# Reshaping a nanobody against a MerR family regulator

The target, a MerR family DNA-binding transcriptional regulator from Bacillales (possibly one domain of it): MESIYSIAEISQKTNLSYDTIRYYGKLGLLPPTKLNDHGRREYGTIHLERLTFISHLKRTGMPLKEIETYMSLATTKQYVNCYRVLCAHKLNIEMQLKEIQASLDVVNYKIDHFYQLMEQLNLGGE

The starting nanobody: QVQLQESGGGLVQPGGSLRLSCAASGLTYGLQDMSWYRQAPGKERELVATTFDFDDGIQYADSVKGRFTISRDNAKNTVSLQMNSLKPEDTAVYYCNLDTIDDDYDIEYWGQGTQVTVSS

Predicted complex (target, then binder):
Amino acid sequence: MESIYSIAEISQKTNLSYDTIRYYGKLGLLPPTKLNDHGRREYGTIHLERLTFISHLKRTGMPLKEIETYMSLATTKQYVNCYRVLCAHKLNIEMQLKEIQASLDVVNYKIDHFYQLMEQLNLGGE
Amino acid sequence: QVQLQESGGGLVQPGGSLRLSCAASGLTYGLQDMSWYRQAPGKERELVATTFDFDDGIQYADSVKGRFTISRDNAKNTVSLQMNSLKPEDTAVYYCNLDTIDDDYDIEYWGQGTQVTVSS
């Protein structure tokens, strides 16, 4: 059974604005959509999966132009090149994880030593 | 109801210019995403240019970039396509397209098409 979504439903499921979804469609990042008998665009599971994938790539720092290139490679079945793009981006994500962990360590240190740090900042020095 | 009316097509020599216009009526939310598509005989319809409602976004097909200019007039609900340096391969039926939101749905509207013929 294939799921059919309106733009409102796919927007809710992907947390993308209508404008963003329509923009990605015009850029050719989505599979073709179908129109129903009333001219309303119908999105499917493949569109949900594609938009979710794009969202993850964007959130982890892949520029939209690079995403366009990746989709073009996939469309022309250049799977070895697709694989190389993903491997390179994985390394970037791993670097981001290390940076986020370092930031969390700083926050934990400040929480664990909150009152000592307040004294160093002279917050009680009236 | 939303209706799109195209105008400005015709016969022109290579290197010449034409200006297409598309007037939209019956809009609930004003102009949103307006596009020009074209279809040459025996070929699939292809996107030529889009003007988006946000941030004055404009997109062109690579084959027309630098030669064609899309513009919109929200007060008149019109979109235009200025076509310069026309080539025989630009010969096609040009269609106006409106991609708009009606509550929870995105809806496409199409004009009837206008013929552009570039030949010596």

The target site combines a helical face, including Ile7, Tyr18, Arg22, Tyr23 and Lys26, with strands carrying Leu35, Gly39, Arg40 and Arg41. The binder's CDR1 and CDR2 loops meet the helices, while CDR3 spans both parts. Numbering runs sequentially along each chain.

All structures and binding effects here are computed predictions, not measurements. Each step edits the template, the best binder so far.

## Across the helices and strands

Step 1. What happens with p.Gln32Tyr in CDR1 and p.Phe52Trp in CDR2?

Result: The pair is predicted to destabilize the complex greatly. Gln32 hydrogen-bonds to target Arg22, and Phe52 rests against target Tyr23 and Lys26. The bulkier rings may fit poorly, but no reliable model emerges.

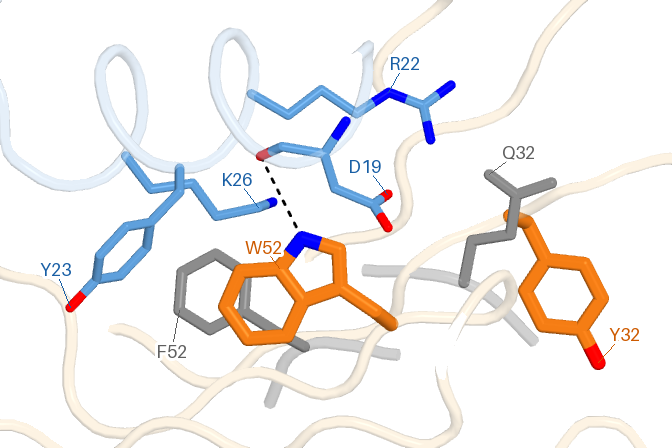
Edits p.Gln32Tyr and p.Phe52Trp (old side chains gray, new orange) with target Asp19, Arg22, Tyr23 and Lys26 (blue). Each close-up shows one of several predicted models, with close polar atoms joined by dashes; some don't hold up in repeat predictions, and the text doesn't count them.

Step 2. How do p.Asp106Glu and p.Ile107Thr fare in CDR3?

Result: Destabilization is predicted. Asp106 bonds to target Arg41 and Tyr43, while Ile107 leans on target Arg40. The variant's placement is uncertain, leaving the cause open.

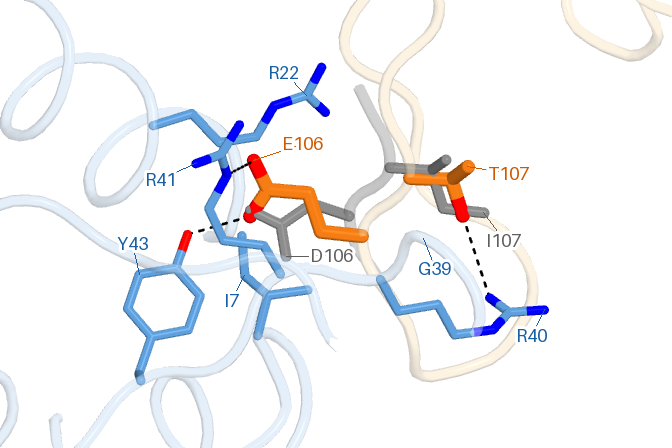
Edits p.Asp106Glu and p.Ile107Thr with target Arg40, Arg41 and Tyr43.

Step 3. What about p.Gln32Asp in CDR1 with p.Asp55Lys in CDR2?

Result: These edits are predicted to stabilize the complex, and both enter the template. Position 32 trades its hydrogen bond to target Arg22 for a salt bridge, and binder Asp99 gains a backbone hydrogen bond to that arginine. Neither residue at 55 steadily touches the target, so charge pairing is the likelier, though unisolated, cause.

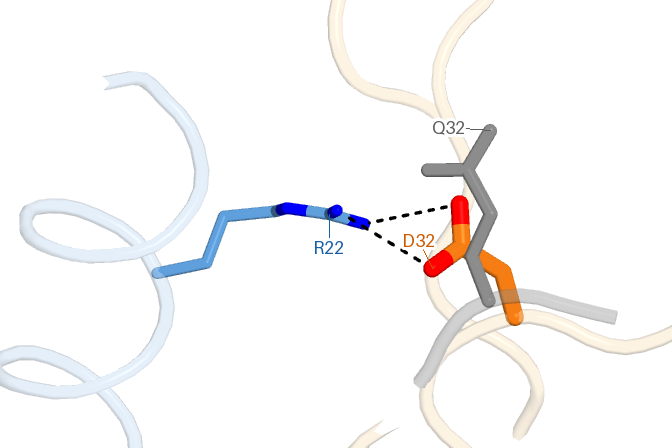
Edit p.Gln32Asp with target Arg22.

## CDR3 and its neighbours

Step 4. What do p.Ile101Glu and p.Tyr105Glu do in CDR3?

Result: They are predicted to destabilize the complex severely. Ile101 nestles among target Ile7, Tyr18 and Arg22, and Tyr105 covers target Ser6 and Arg40. No dependable pose results, but burying charge at 101 is plausibly costly.

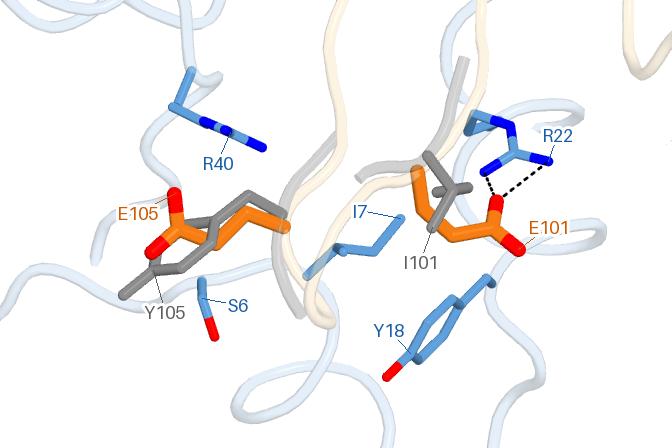
Edits p.Ile101Glu and p.Tyr105Glu with target Ile7, Tyr18, Arg22 and Arg40.

Step 5. What follows from p.Asp33Met in CDR1 and p.Asp106Leu in CDR3?

Result: The predicted complex is less stable. Both new residues pack against the target, and Leu106 keeps the backbone bond to target Arg41. However, their predecessors' salt bridges to target Arg22 and Arg41 vanish, as does the hydrogen bond to target Tyr43. Nonpolar contact apparently cannot replace these.

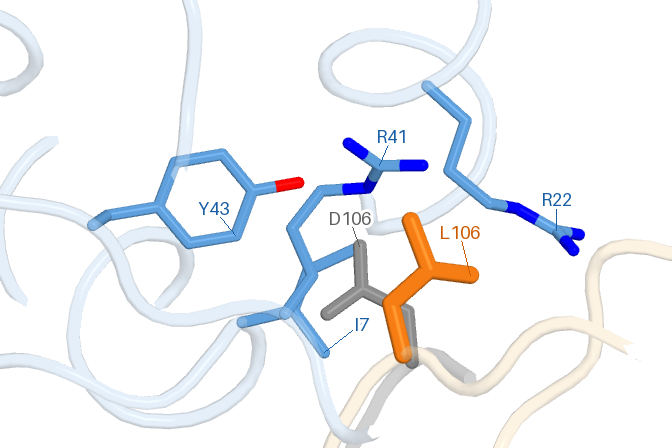
Edit p.Asp106Leu with target Ile7, Arg22, Arg41 and Tyr43.

Step 6. How does CDR3 respond to p.Asp104Gly and p.Asp106Glu?

Result: Stabilization is predicted, and both edits carry forward. Gly104 stops packing on target Ala8 but keeps their backbone hydrogen bond. The longer Glu106 preserves the bonds to target Arg41 and Tyr43 and reaches target Arg22, which also gains a salt bridge from binder Asp99. This suggests that Glu106 alone does not explain step 2.

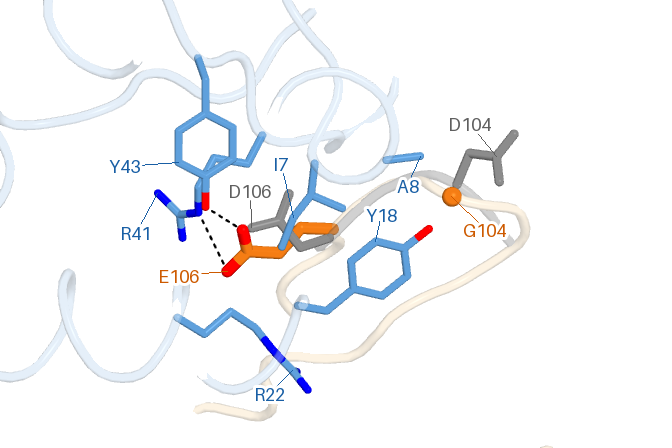
Edits p.Asp104Gly and p.Asp106Glu with target Ala8, Arg22, Arg41 and Tyr43.

Step 7. What comes of p.Ser35Gly in CDR1 and p.Phe52Trp in CDR2?

Result: The model predicts strong destabilization. Gly35 loses serine's faint contact with target Lys26, while Trp52 still meets target Tyr23 and Lys26. Despite new salt bridges elsewhere, binder Tyr37 and Leu47 release target Lys26, and binder Gln59 leaves target Leu27, suggesting a shifted fit.

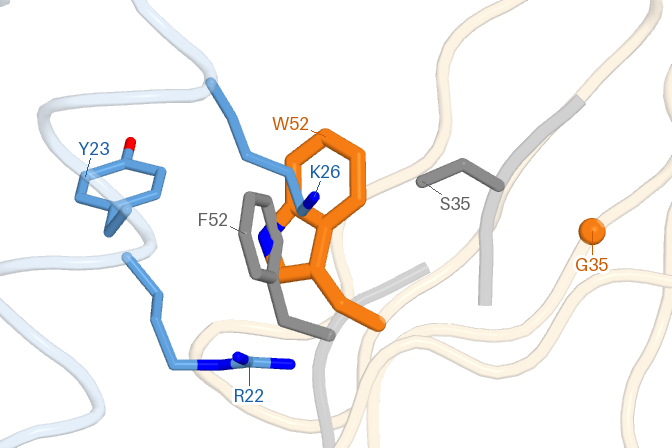
Edits p.Ser35Gly and p.Phe52Trp with target Arg22, Tyr23 and Lys26.

Step 8. And p.Gly104Thr with p.Ile107Glu, both in CDR3?

Result: Together they are predicted to destabilize the complex sharply. Gly104 bonds to target Ala8, and Ile107 only grazes target Gly39 and Arg40. Branched threonine might strain the loop, though no trustworthy structure shows this.

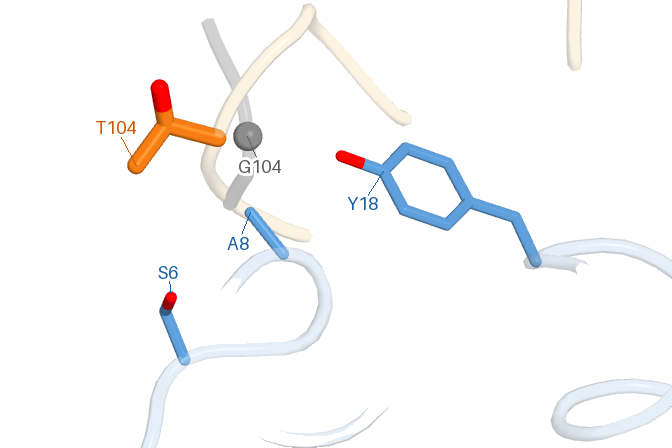
Edit p.Gly104Thr with target Ser6, Ala8 and Tyr18.

Step 9. What is the effect of p.Asp32Tyr in CDR1 and p.Ile101Leu in CDR3?

Result: A large loss of stability is predicted. Tyrosine cannot keep the salt bridge to target Arg22, and leucine reshapes the side chain facing target Ile7 and Tyr18. With the pose unresolved, either could be responsible.

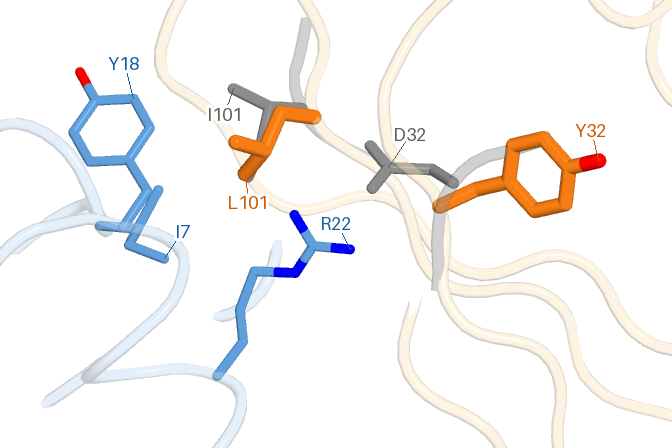
Edits p.Asp32Tyr and p.Ile101Leu with target Ile7, Tyr18 and Arg22.

Step 10. Where do p.Tyr105Gln and p.Glu108Ile in CDR3 lead?

Result: They are predicted to stabilize the complex and join the template. Gln105 keeps contact with target Arg40 but not Ser6. Ile108 gives up a salt bridge to target Arg41, yet packs on target Leu35 and Arg41 and forms a backbone hydrogen bond with target Gly39. Closer strand pairing may outweigh the lost bridge.

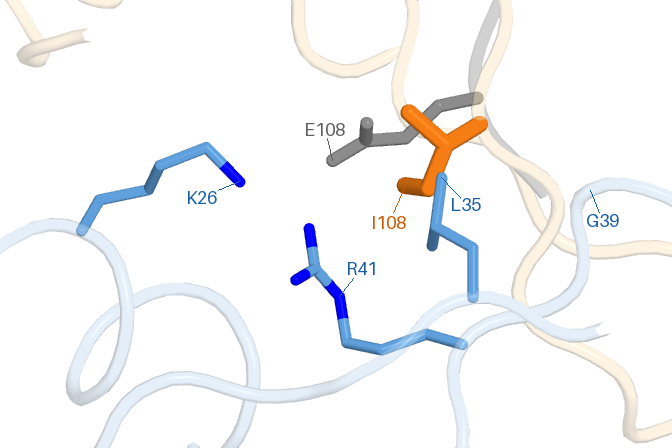
Edit p.Glu108Ile with target Leu35, Gly39 and Arg41.

Step 11. What about p.Asp56Gly in CDR2 with p.Ile101Val in CDR3?

Result: The complex is predicted to be much less stable. Position 56 makes no lasting contact either way. Val101 keeps isoleucine's partners but, being smaller, may fill the space less well. Binder Asp32 also approaches the like-charged target Asp19.

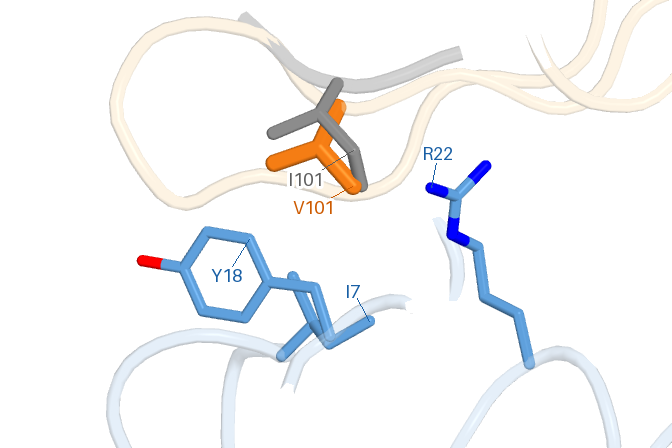
Edit p.Ile101Val with target Ile7, Tyr18 and Arg22.

## Mainly around target Tyr23 and Lys26

Step 12. How do p.Asp32Glu in CDR1 and p.Thr50Tyr in CDR2 fare?

Result: Marked destabilization is predicted. Glu32 merely brushes target Arg22, losing the salt bridge. Tyr50 contacts target Lys26 as threonine does, but binder Phe52 and Asp99 lose their hold on that lysine, perhaps through crowding.

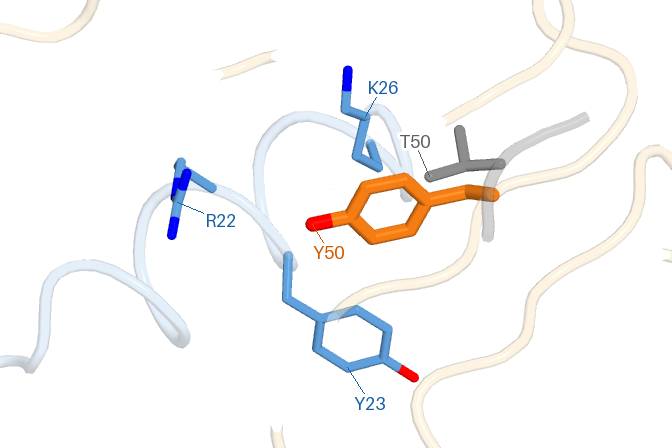
Edit p.Thr50Tyr with target Arg22, Tyr23 and Lys26.

Step 13. What happens with p.Asp33Glu in CDR1 and p.Thr50Ser in CDR2?

Result: This pair is predicted to destabilize the complex greatly. The edits lengthen an acid paired with target Arg22 and remove a methyl group beside target Lys26. Spacing may matter, but the model is too uncertain to say.

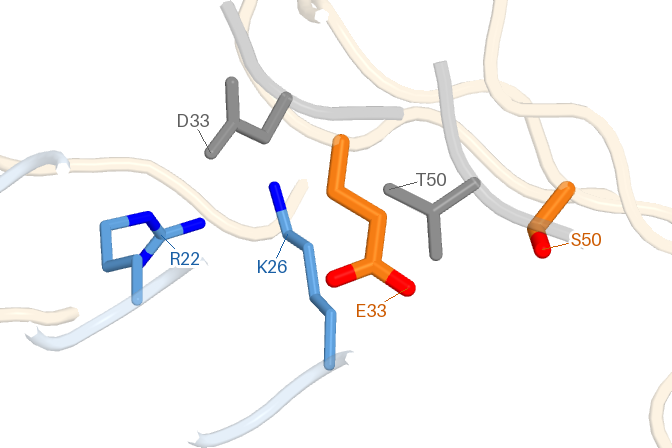
Edits p.Asp33Glu and p.Thr50Ser with target Arg22 and Lys26.

Step 14. What do p.Phe52Ile and p.Phe54Ser do in CDR2?

Result: Predicted stability falls. The phenylalanines cover target Asp19, Tyr23 and Lys26, whereas Ile52 only skims Tyr23 and Ser54 hydrogen-bonds to Asp19. That bond seemingly cannot repay the lost aromatic packing.

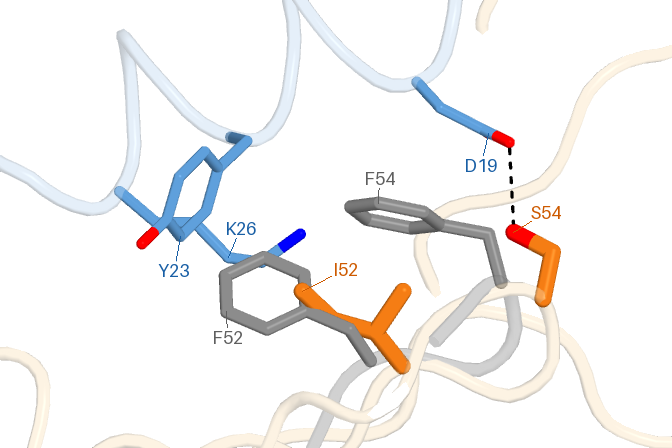
Edits p.Phe52Ile and p.Phe54Ser with target Asp19, Tyr23 and Lys26.

Step 15. What follows from p.Thr50Glu in CDR2 and p.Ile101Val in CDR3?

Result: The edits are predicted to destabilize the complex severely. Glu50 adds a salt bridge to target Lys26, and Val101 retains isoleucine's partners, but binder Leu47, Gln59 and Ile108 lose packing. The valine, shared with step 11, is a suspect, though never tested alone.

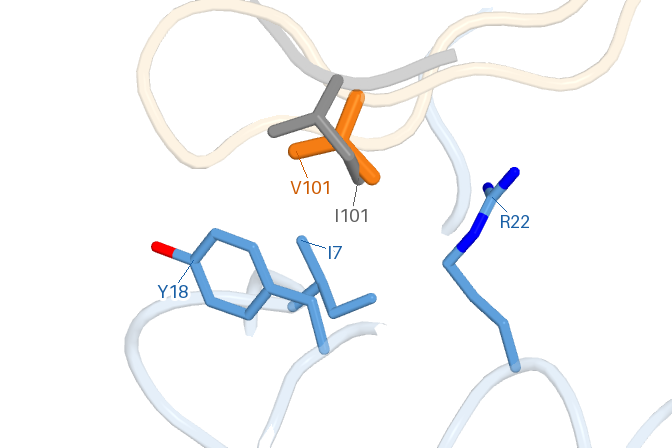
Edit p.Ile101Val with target Ile7, Tyr18 and Arg22.

Step 16. And p.Ser35Asp in CDR1 with p.Phe52Tyr in CDR2?

Result: Destabilization is predicted. Binder Asp35 and Asp33 gain salt bridges to target Lys26, while binder Asp99 loses its own. Tyr52 meets target Tyr23 but no longer the lysine, so added charge may come at the expense of packing.

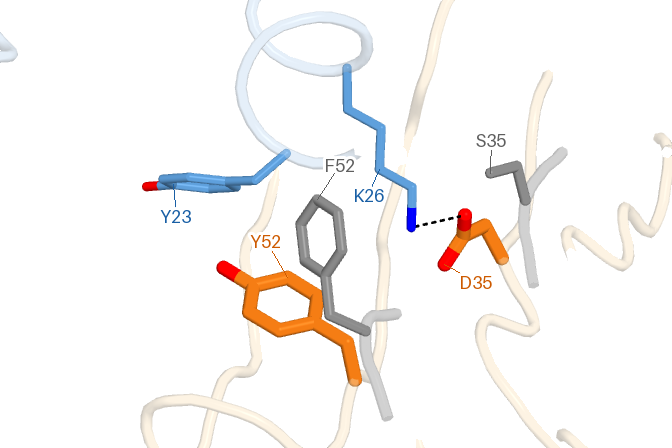
Edits p.Ser35Asp and p.Phe52Tyr with target Tyr23 and Lys26.

Step 17. What comes of p.Ser35Gly in CDR1 and p.Ile108Asp in CDR3?

Result: Predicted stability drops steeply, with no credible pose. Ser35 scarcely reaches target Lys26, whereas Ile108 lies against target Leu35 and Arg41, where a short acid probably packs poorly. Gly35, also present in step 7, may contribute.

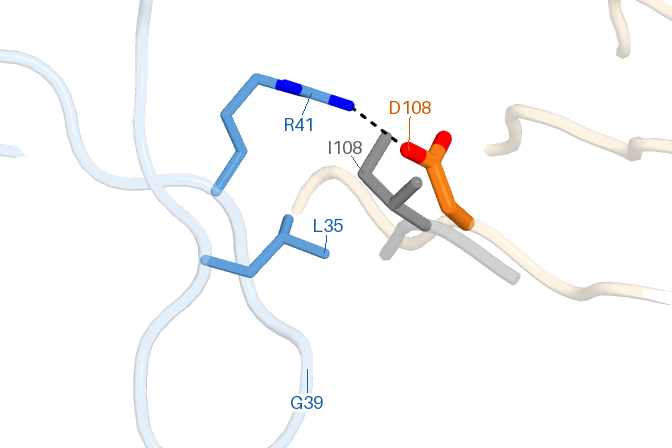
Edit p.Ile108Asp with target Leu35, Gly39 and Arg41.

Step 18. How does CDR2 respond to p.Phe52Tyr and p.Lys55Ile?

Result: The pair is predicted to destabilize the complex strongly. Tyr52 keeps target Lys26 but loses target Tyr23, which the previously unengaged position 55 now touches. Binder Gln59 leaves target Leu27, so the loop may sit differently.

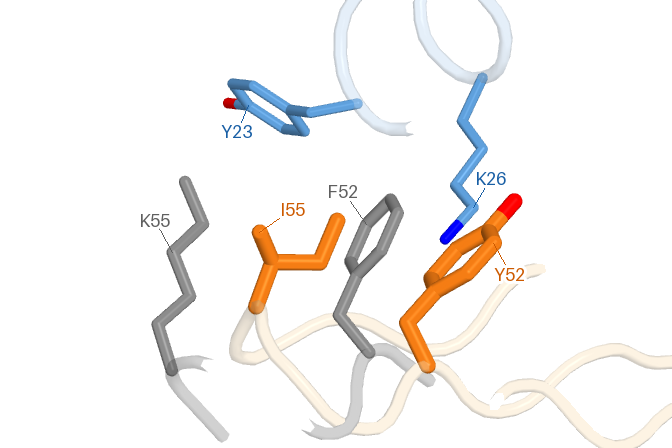
Edits p.Phe52Tyr and p.Lys55Ile with target Tyr23 and Lys26.

## The whole interface

The best design is the template from step 10: QVQLQESGGGLVQPGGSLRLSCAASGLTYGLDDMSWYRQAPGKERELVATTFDFKDGIQYADSVKGRFTISRDNAKNTVSLQMNSLKPEDTAVYYCNLDTIDDGQEIIYWGQGTQVTVSS

It carries p.Gln32Asp, p.Asp55Lys, p.Asp104Gly, p.Tyr105Gln, p.Asp106Glu and p.Glu108Ile. Its complex is predicted to be far more stable than the starting one, with moderate confidence in the interface.

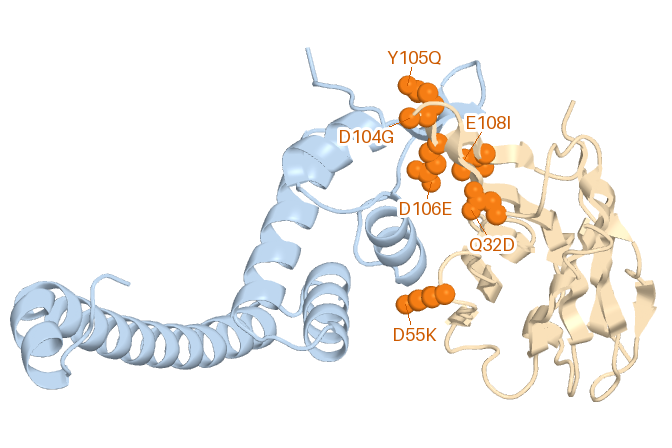
The final complex, with the target pale blue, the binder pale orange and changed side chains as orange spheres.

Because the edits come in pairs, individual preferences are inferences. The predictions favor acids facing the target's basic residues: binder Asp32 and Asp33 at Arg22, Glu106 at Arg41, and Asp99 bridging both arginines and Lys26.

They also favor closely fitted packing: binder Ile101 against target Ile7 and Tyr18, Phe52 and Phe54 over Tyr23, Thr50 beside Lys26, and Ile108 on Leu35. Binder Gly104, Glu106 and Ile108 secure CDR3 through backbone bonds to target Ala8, Arg41 and Gly39.

They argue against replacing binder Phe52 or Ile101, even conservatively, lengthening or neutralizing Asp32 and Asp33, and adding acids near target Lys26 at the cost of packing.